The target is a head-to-tail stopper, a type of protein found where the head of a bacteriophage joins its tail.

Target sequence: MEFPDTFTRIRPGRVPDEMNPRRTVRSWDAGTQEITLAGFLDSESPGEQPSATRSELVTTAVLYLADTRADVRRGDRITDGARTWDVQGFPAAPRNPFTGWQPYKVVNLQEVRG

The site combines strands and loops, and the design set against it is a 63-residue minibinder.

Starting design: SIKKEAFKEALKILFGVYFKGGDFYIAKSGRKIDSEKFKEYLNKPKNRRLLKKLMAKFEKKLQ

Computed backbone of the complex, before any changes:
Amino acid sequence: MEFPDTFTRIRPGRVPDEMNPRRTVRSWDAGTQEITLAGFLDSESPGEQPSATRSELVTTAVLYLADTRADVRRGDRITDGARTWDVQGFPAAPRNPFTGWQPYKVVNLQEVRG
Amino acid sequence: SIKKEAFKEALKILFGVYFKGGDFYIAKSGRKIDSEKFKEYLNKPKNRRLLKKLMAKFEKKLQ
């Protein structure tokens, strides 16, 4: 099963909290772990894209992954080299009425904004 | 042809189905499915959009 695109999954590291050194906080600069995933990204593309709608302020996407057991968790990030996304969740994908299962893993993404 | 190969690859990925000899089959079991009902399912707006996107990506890779 060959998906057309490649993505990097970035797992944040943990570093001591400056305000409370007995705790740790997530870091995108230290201790990160990256893996490569094969998949297909489907950005939401409304049939009409009003320039003033709320949907233009928060970009979402659906990632389809070849590995149904891919190690992706909430709090991870996904990048395709151009954009970076936060992992939001793992919805139950619609059941295929012909097979009763899905040949992929589904991940809901939200674009990281500064 | 490139389009036919892209279609076959997209079917496998999106639906777990393969196309052989004019008919559609479930990839894991090899069981033949109702072609008319499956074509109706493919024509649902979300499925058609995803299929078209994947086919276009595979067509570029196969060039």

On the target, the site takes in the N-terminal residues M1 to D5, a strand surface bearing F40, D42 and Y64, and an aromatic-rich loop from N96 to Y104. The binder's helix 3 runs across the strands and the N-terminus, helix 1 reaches target F3 and N96, and helix 2, strand 2 and the segment between them meet the loop. All structures and outcomes here are computed predictions, not measurements. Mutations are always in the binder, and each candidate is built on and compared with the baseline, the best design so far.

The first candidate is I13Y/F38V. In the starting design, I13 on helix 1 rests against target F3, and F38 on helix 2 against target F98. The pair ranks worse, and the model cannot place it reliably. Tyrosine may crowd the first contact, or valine may be too short for the second.

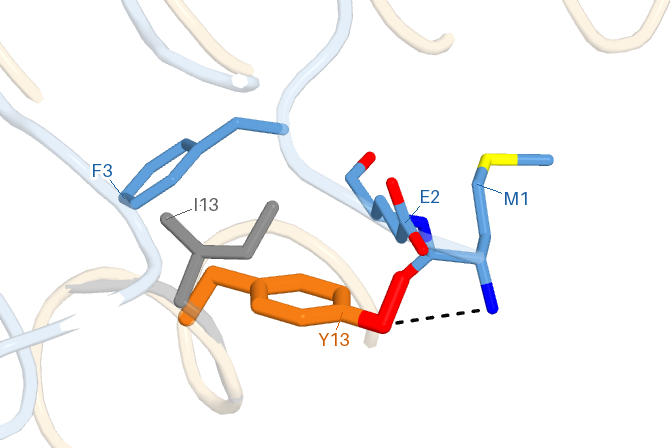
I13Y beside target M1, E2 and F3, with the old side chain gray, the new one orange and target residues blue. Each close-up shows one of several predicted models, with close polar atoms joined by dashes; the text goes by what most predictions agree on, which may be fewer bonds.

I13E/L54V changes the same neighbor of target F3, along with a helix 3 leucine that lies against target P4 and F40. Computed binding drops steeply, leaving no dependable pose. A charge beside an aromatic ring and a shorter side chain in a nonpolar patch are both plausible costs.

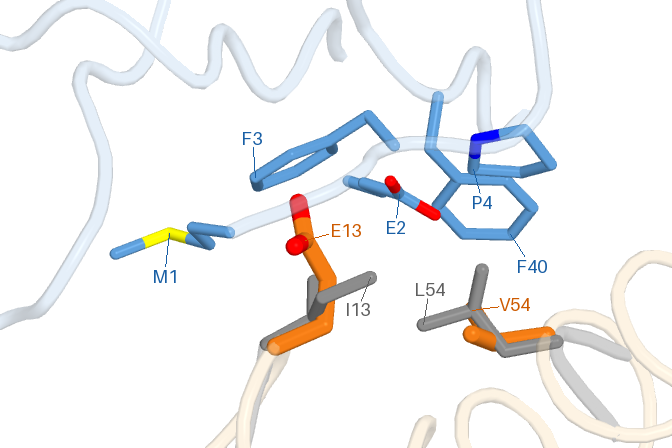
I13E/L54V laid onto the baseline pose, with target M1, E2, F3, P4 and F40.

In F15Q/D23N, the original F15 hydrogen-bonds to target N96 through its backbone, while D23 on strand 2 has no lasting contact. This candidate ranks better and becomes the baseline. Q15 keeps the backbone bond and adds a side-chain bond to N96, and binder E9, F58 and L62 pick up contacts with target M1. Pairing one amide with another is the likeliest explanation, though D23N may contribute.

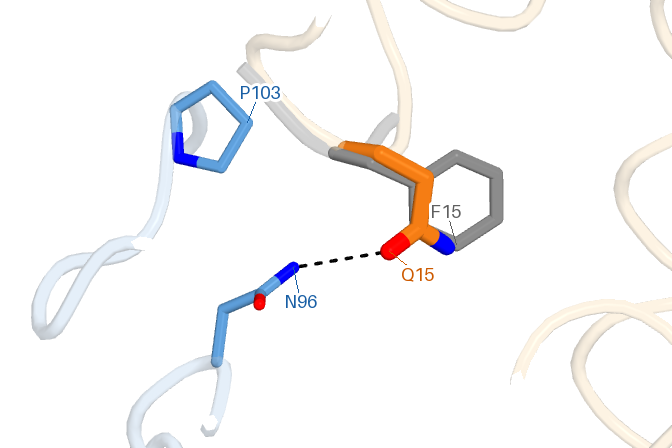
F15Q with target N96 and P103.

F38V/K61R shortens a partner of target F98 and replaces a helix 3 lysine that touches target M1 and P4 and hydrogen-bonds to the P4 backbone. The calculation strongly disfavors it. V38 no longer holds F98, and R61 trades the backbone bond for a salt bridge to target E2. Contacts around target M1 rearrange, and binder Q15 loses its side-chain bond. Both candidates carrying F38V fare badly, which suggests that the ring matters, although neither tests it alone.

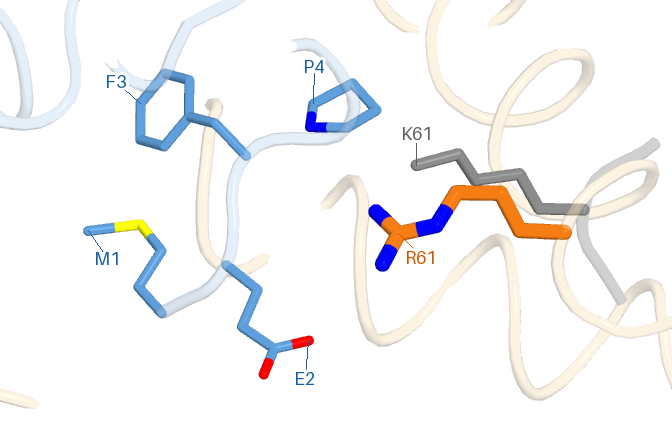
K61R with target M1, E2, F3 and P4.

L14M/L50I alters two leucines: L14 only grazes target P103 and Y104, whereas L50 sits against target D42 and Y64. The result is expected to be a much weaker binder, and its placement is uncertain. Both mutations keep the side chain nonpolar, so shape is the probable issue, perhaps because isoleucine branches close to the helix backbone.

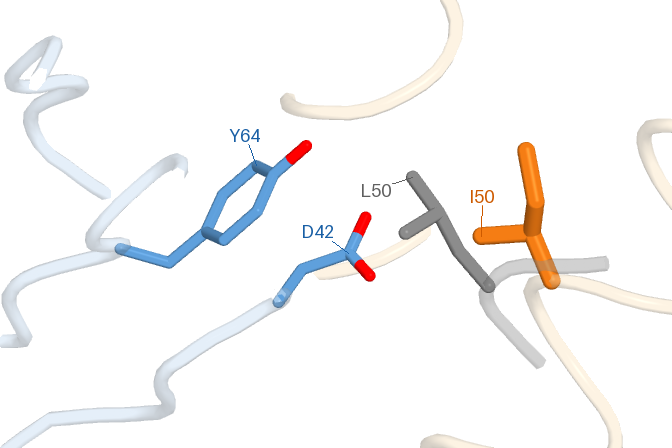
L50I laid onto the baseline pose, with target D42 and Y64.

K28R/K46E involves a loop lysine lying on target W101 and a helix 3 lysine that just brushes target Y64. The ranking is about the same, so the baseline stays. R28 still lies on W101, E46 has no stable contact, and binder K53 loses a hydrogen bond to the backbone of target S43. Arginine, also long and positively charged, can presumably cover the tryptophan ring much as lysine does.

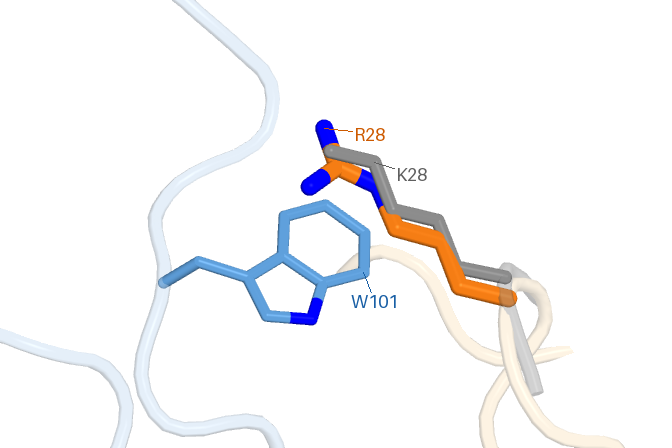
K28R with target W101.

K28F, made alone, puts an aromatic ring in place of that lysine on target W101. It ranks far worse, and no reliable complex emerges. Pairing two rings can look attractive, but this spot seems to suit a flexible cation, which can bend along the tryptophan and interact with its electron-rich face.

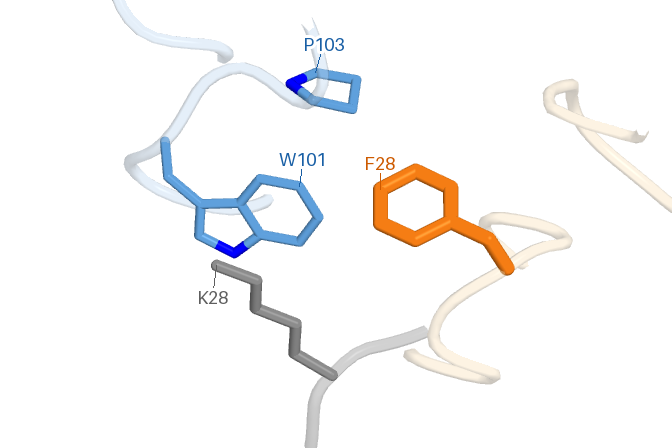
K28F laid onto the baseline pose, with target W101 and P103.

K37W/R49Y replaces a helix 2 lysine that flanks target F98 and a helix 3 arginine that forms a salt bridge with target D42. Computed binding falls sharply, with the pose too uncertain to show new contacts. Tyrosine cannot supply the charge for that bridge, and tryptophan may be too bulky beside F98. Either could account for the loss.

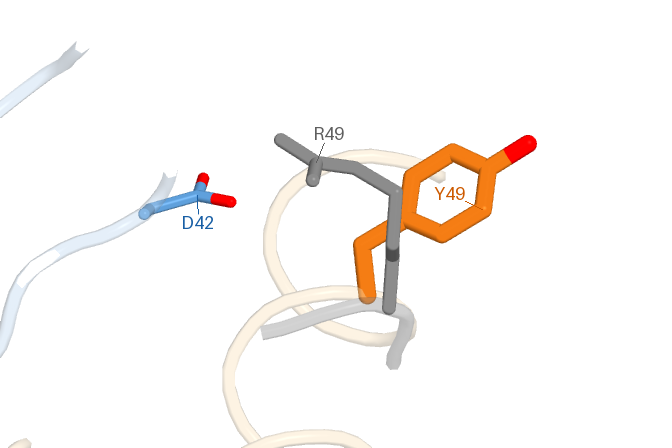
R49Y laid onto the baseline pose, with target D42.

I33M changes a loop residue that also leans on target F98. By the model, this candidate is less likely to bind. M33 still reaches F98, but binder E9 and L62 lose their hold on target M1. The more flexible methionine may seat the binder a little differently, though the local contacts offer no clear cause.

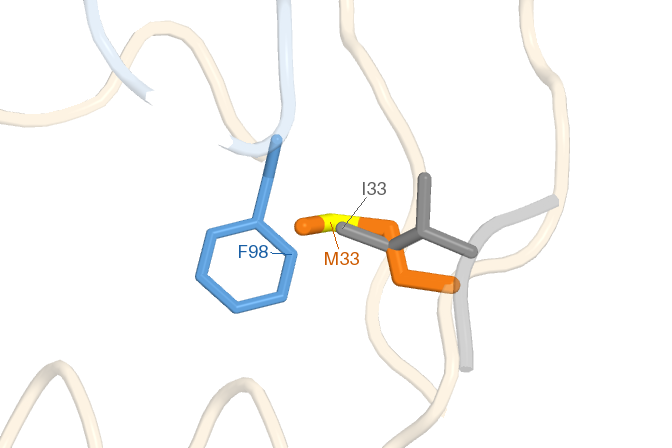
I33M with target F98.

K61W swaps out the lysine that touches target M1 and P4 and bonds to the P4 backbone. It ranks worse. Tryptophan keeps the packing against both residues but lacks the hydrogen bond, so the added nonpolar surface apparently does not make up for lysine's polar tip.

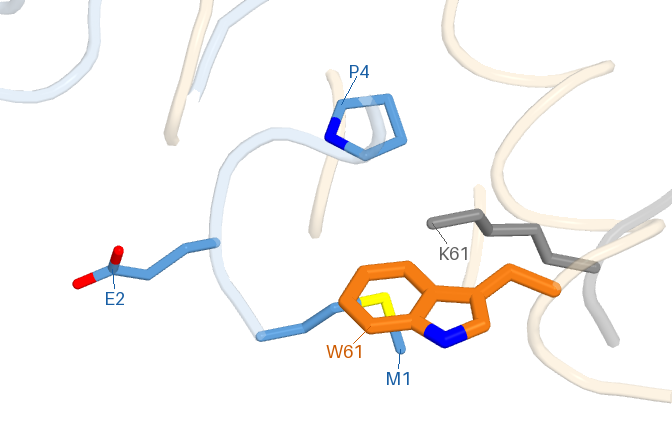
K61W with target M1, E2 and P4.

G16W/V17Y enlarges two residues just after helix 1. G16 makes only glancing contact with target T99, W101 and P103, and V17 with T99. The pair is heavily disfavored, and the model finds no convincing way to dock it. There may be no room for two large rings here, or the binder's loop may depend on the backbone freedom of glycine.

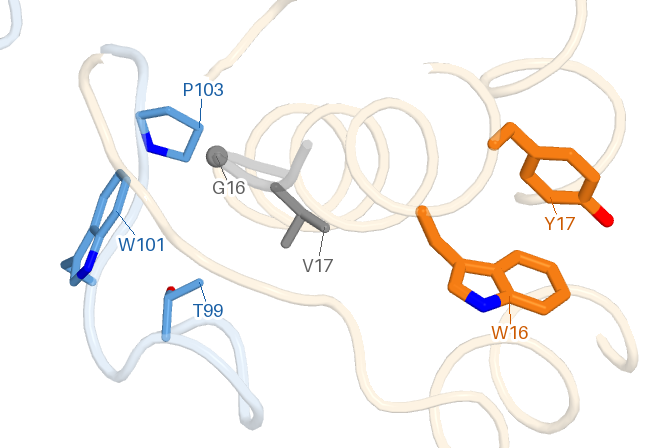
G16W/V17Y laid onto the baseline pose, with target T99, W101 and P103.

In E9L/R48K, E9 on helix 1 touches target M1 and hydrogen-bonds to its backbone, while R48 on helix 3 has no persistent partner on the target. Computed binding goes up, and both mutations join the baseline. Neither new residue makes a steady contact, and binder F58 and L62 also let go of M1. The contacts do not explain the gain. Leucine might stabilize helix 1, but its effect cannot be separated from that of R48K.

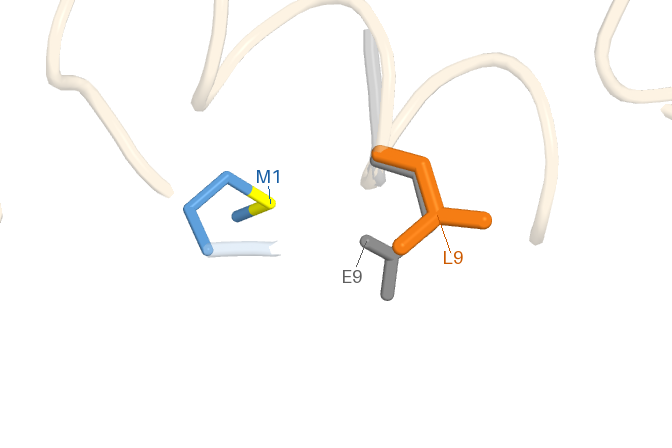
E9L with target M1.

I26V/K37G trims a strand 2 residue that covers target T99 and W101 and removes a side chain lying along target F98. This candidate is far less likely to bind, by the model, and has no trustworthy pose. Both mutations probably take packing away from the same target loop, and glycine may also loosen helix 2.

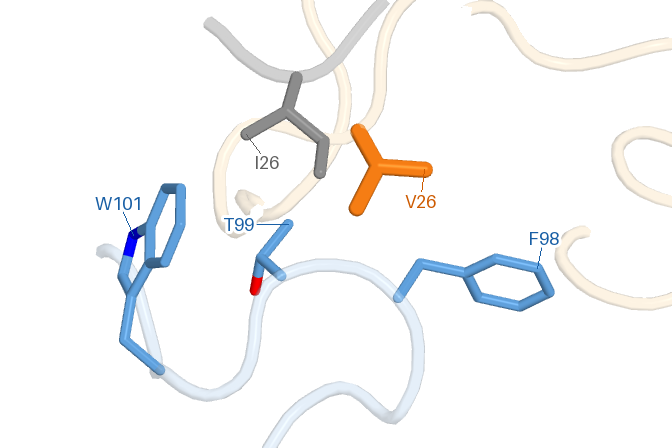
I26V laid onto the baseline pose, with target F98, T99 and W101.

K37V changes only the lysine beside target F98. It is expected to be a weaker binder. Valine still touches the ring, but binder R31 loses a hydrogen bond to the F98 backbone. A long, flexible side chain that sits comfortably in a helix may be what suits this position, a reading that also fits the candidates with tryptophan and glycine.

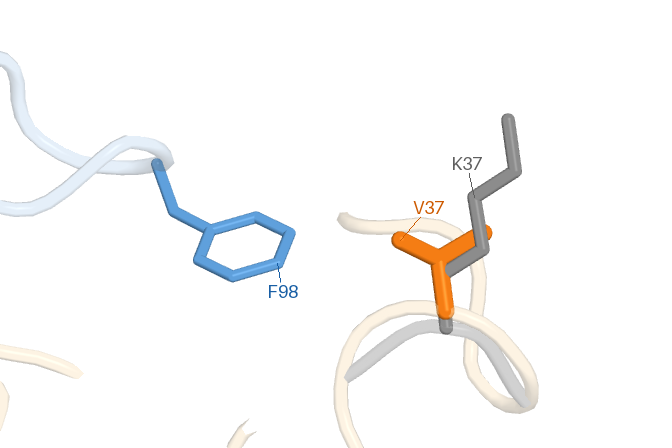
K37V with target F98.

Q15N/L50K shortens the amide bonded to target N96 and puts a charge in place of the leucine against target D42 and Y64. It ranks far below the baseline. N15 still bonds to N96, while K50 keeps Y64, leaves D42 and hydrogen-bonds to target Y104. No salt bridge forms between the new lysine and D42. Together with the L50I candidate, this points to a need for leucine's shape, though both come with a second mutation.

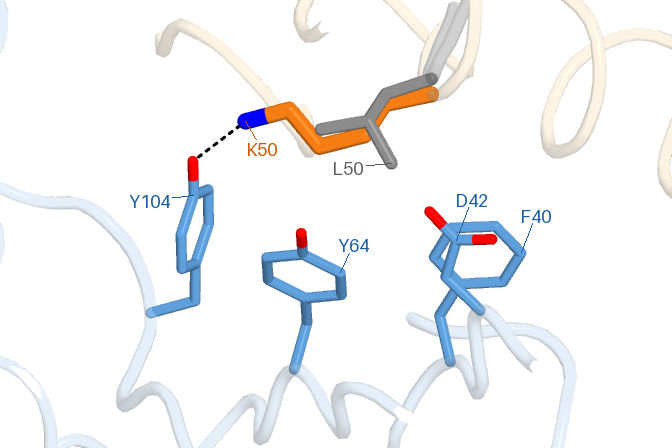
L50K with target F40, D42, Y64 and Y104.

I13V/G16N acts on the isoleucine that now touches target E2 and F3, and on the glycine that skims target T99, W101 and P103. Computed binding goes down. V13 keeps only F3, N16 settles against W101, and the bond from binder R31 to the target F98 backbone disappears. A side chain at position 16 may disturb the loop, or valine may suit helix 1 poorly.

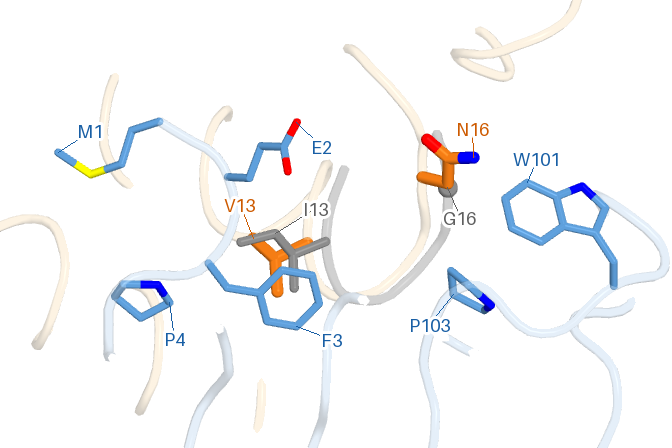
I13V/G16N with target M1, E2, F3, P4, W101 and P103.

I13A cuts the same isoleucine, in contact with target E2 and F3, back to a methyl group. The calculation favors it, and it becomes the baseline. A13 still touches F3, binder L54 and F58 now reach that ring too, and binder K53 gains contact with target F40. Alanine probably lets helix 3 close in while also suiting helix 1, a combination that tyrosine, glutamate and valine would not offer. Binder R31 loses its backbone bond to target F98 here as well, so that loss alone is unlikely to explain the earlier declines.

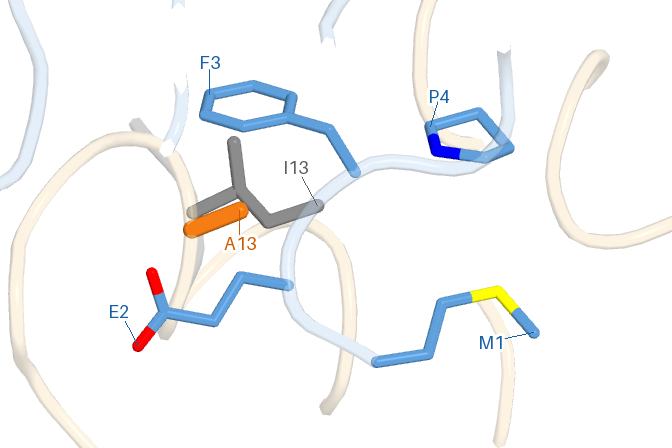
I13A with target M1, E2, F3 and P4.

K28R returns on its own, replacing the lysine on target W101. Computed binding is essentially unchanged, and the mutation is not kept. Arginine preserves the W101 contact, and binder F58 regains a contact with target M1. The two cations appear interchangeable at this position.

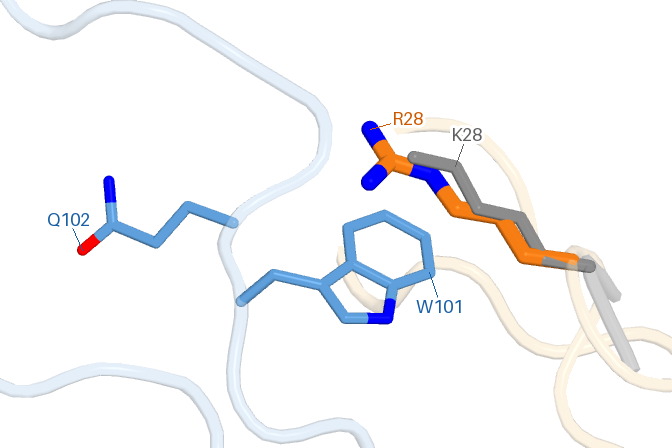
K28R with target W101 and Q102.

The best design overall is the baseline reached with I13A. It carries E9L/I13A/F15Q/D23N/R48K, ranks far better than the starting design, and has a confidently predicted interface.

Final design: SIKKEAFKLALKALQGVYFKGGNFYIAKSGRKIDSEKFKEYLNKPKNKRLLKKLMAKFEKKLQ

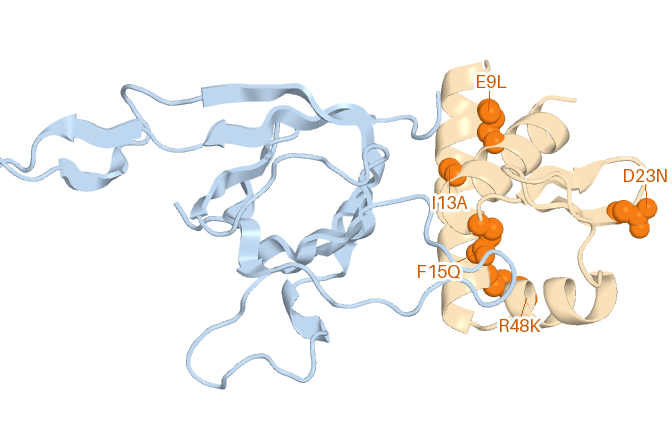
The whole final complex, with the target pale blue, the binder pale orange and side chains that differ from the start as orange spheres.

The predictions favor a binder that holds the target's aromatic loop and its N-terminal and strand surface together. At the loop, binder I33, K37, F38 and Y41 surround target F98, with Y41 also on target P97 and binder I26 on target T99. Every candidate that changes binder position 26, 33, 37 or 38 ranks lower. Target W101 is best served by lysine or arginine at position 28, and target N96 by a hydrogen-bonding side chain at position 15, with glutamine in the best-ranked designs.

On the other side, the predictions favor a small residue, alanine, at position 13, with nonpolar L54 and F58 from the binder covering target F3 and P4. They also favor keeping leucine at position 50 against target D42 and Y64, and lysine at position 61 beside target P4. Positive side chains on helix 3 match the target's acids in the model: binder R49 and K53 pair with D42, and binder K57 with D5. Contacts with target M1 appear dispensable.

The changes to avoid, by these calculations, are aromatic replacements for the lysines at positions 28 and 61, methionine at 33 and valine at 37. Paired mutations also argue, less directly, against bulk at 16 and 17, a large or charged residue at 13, loss of the charge at 49, replacement of the leucine at 50, and shorter side chains at 26, 38 and 54.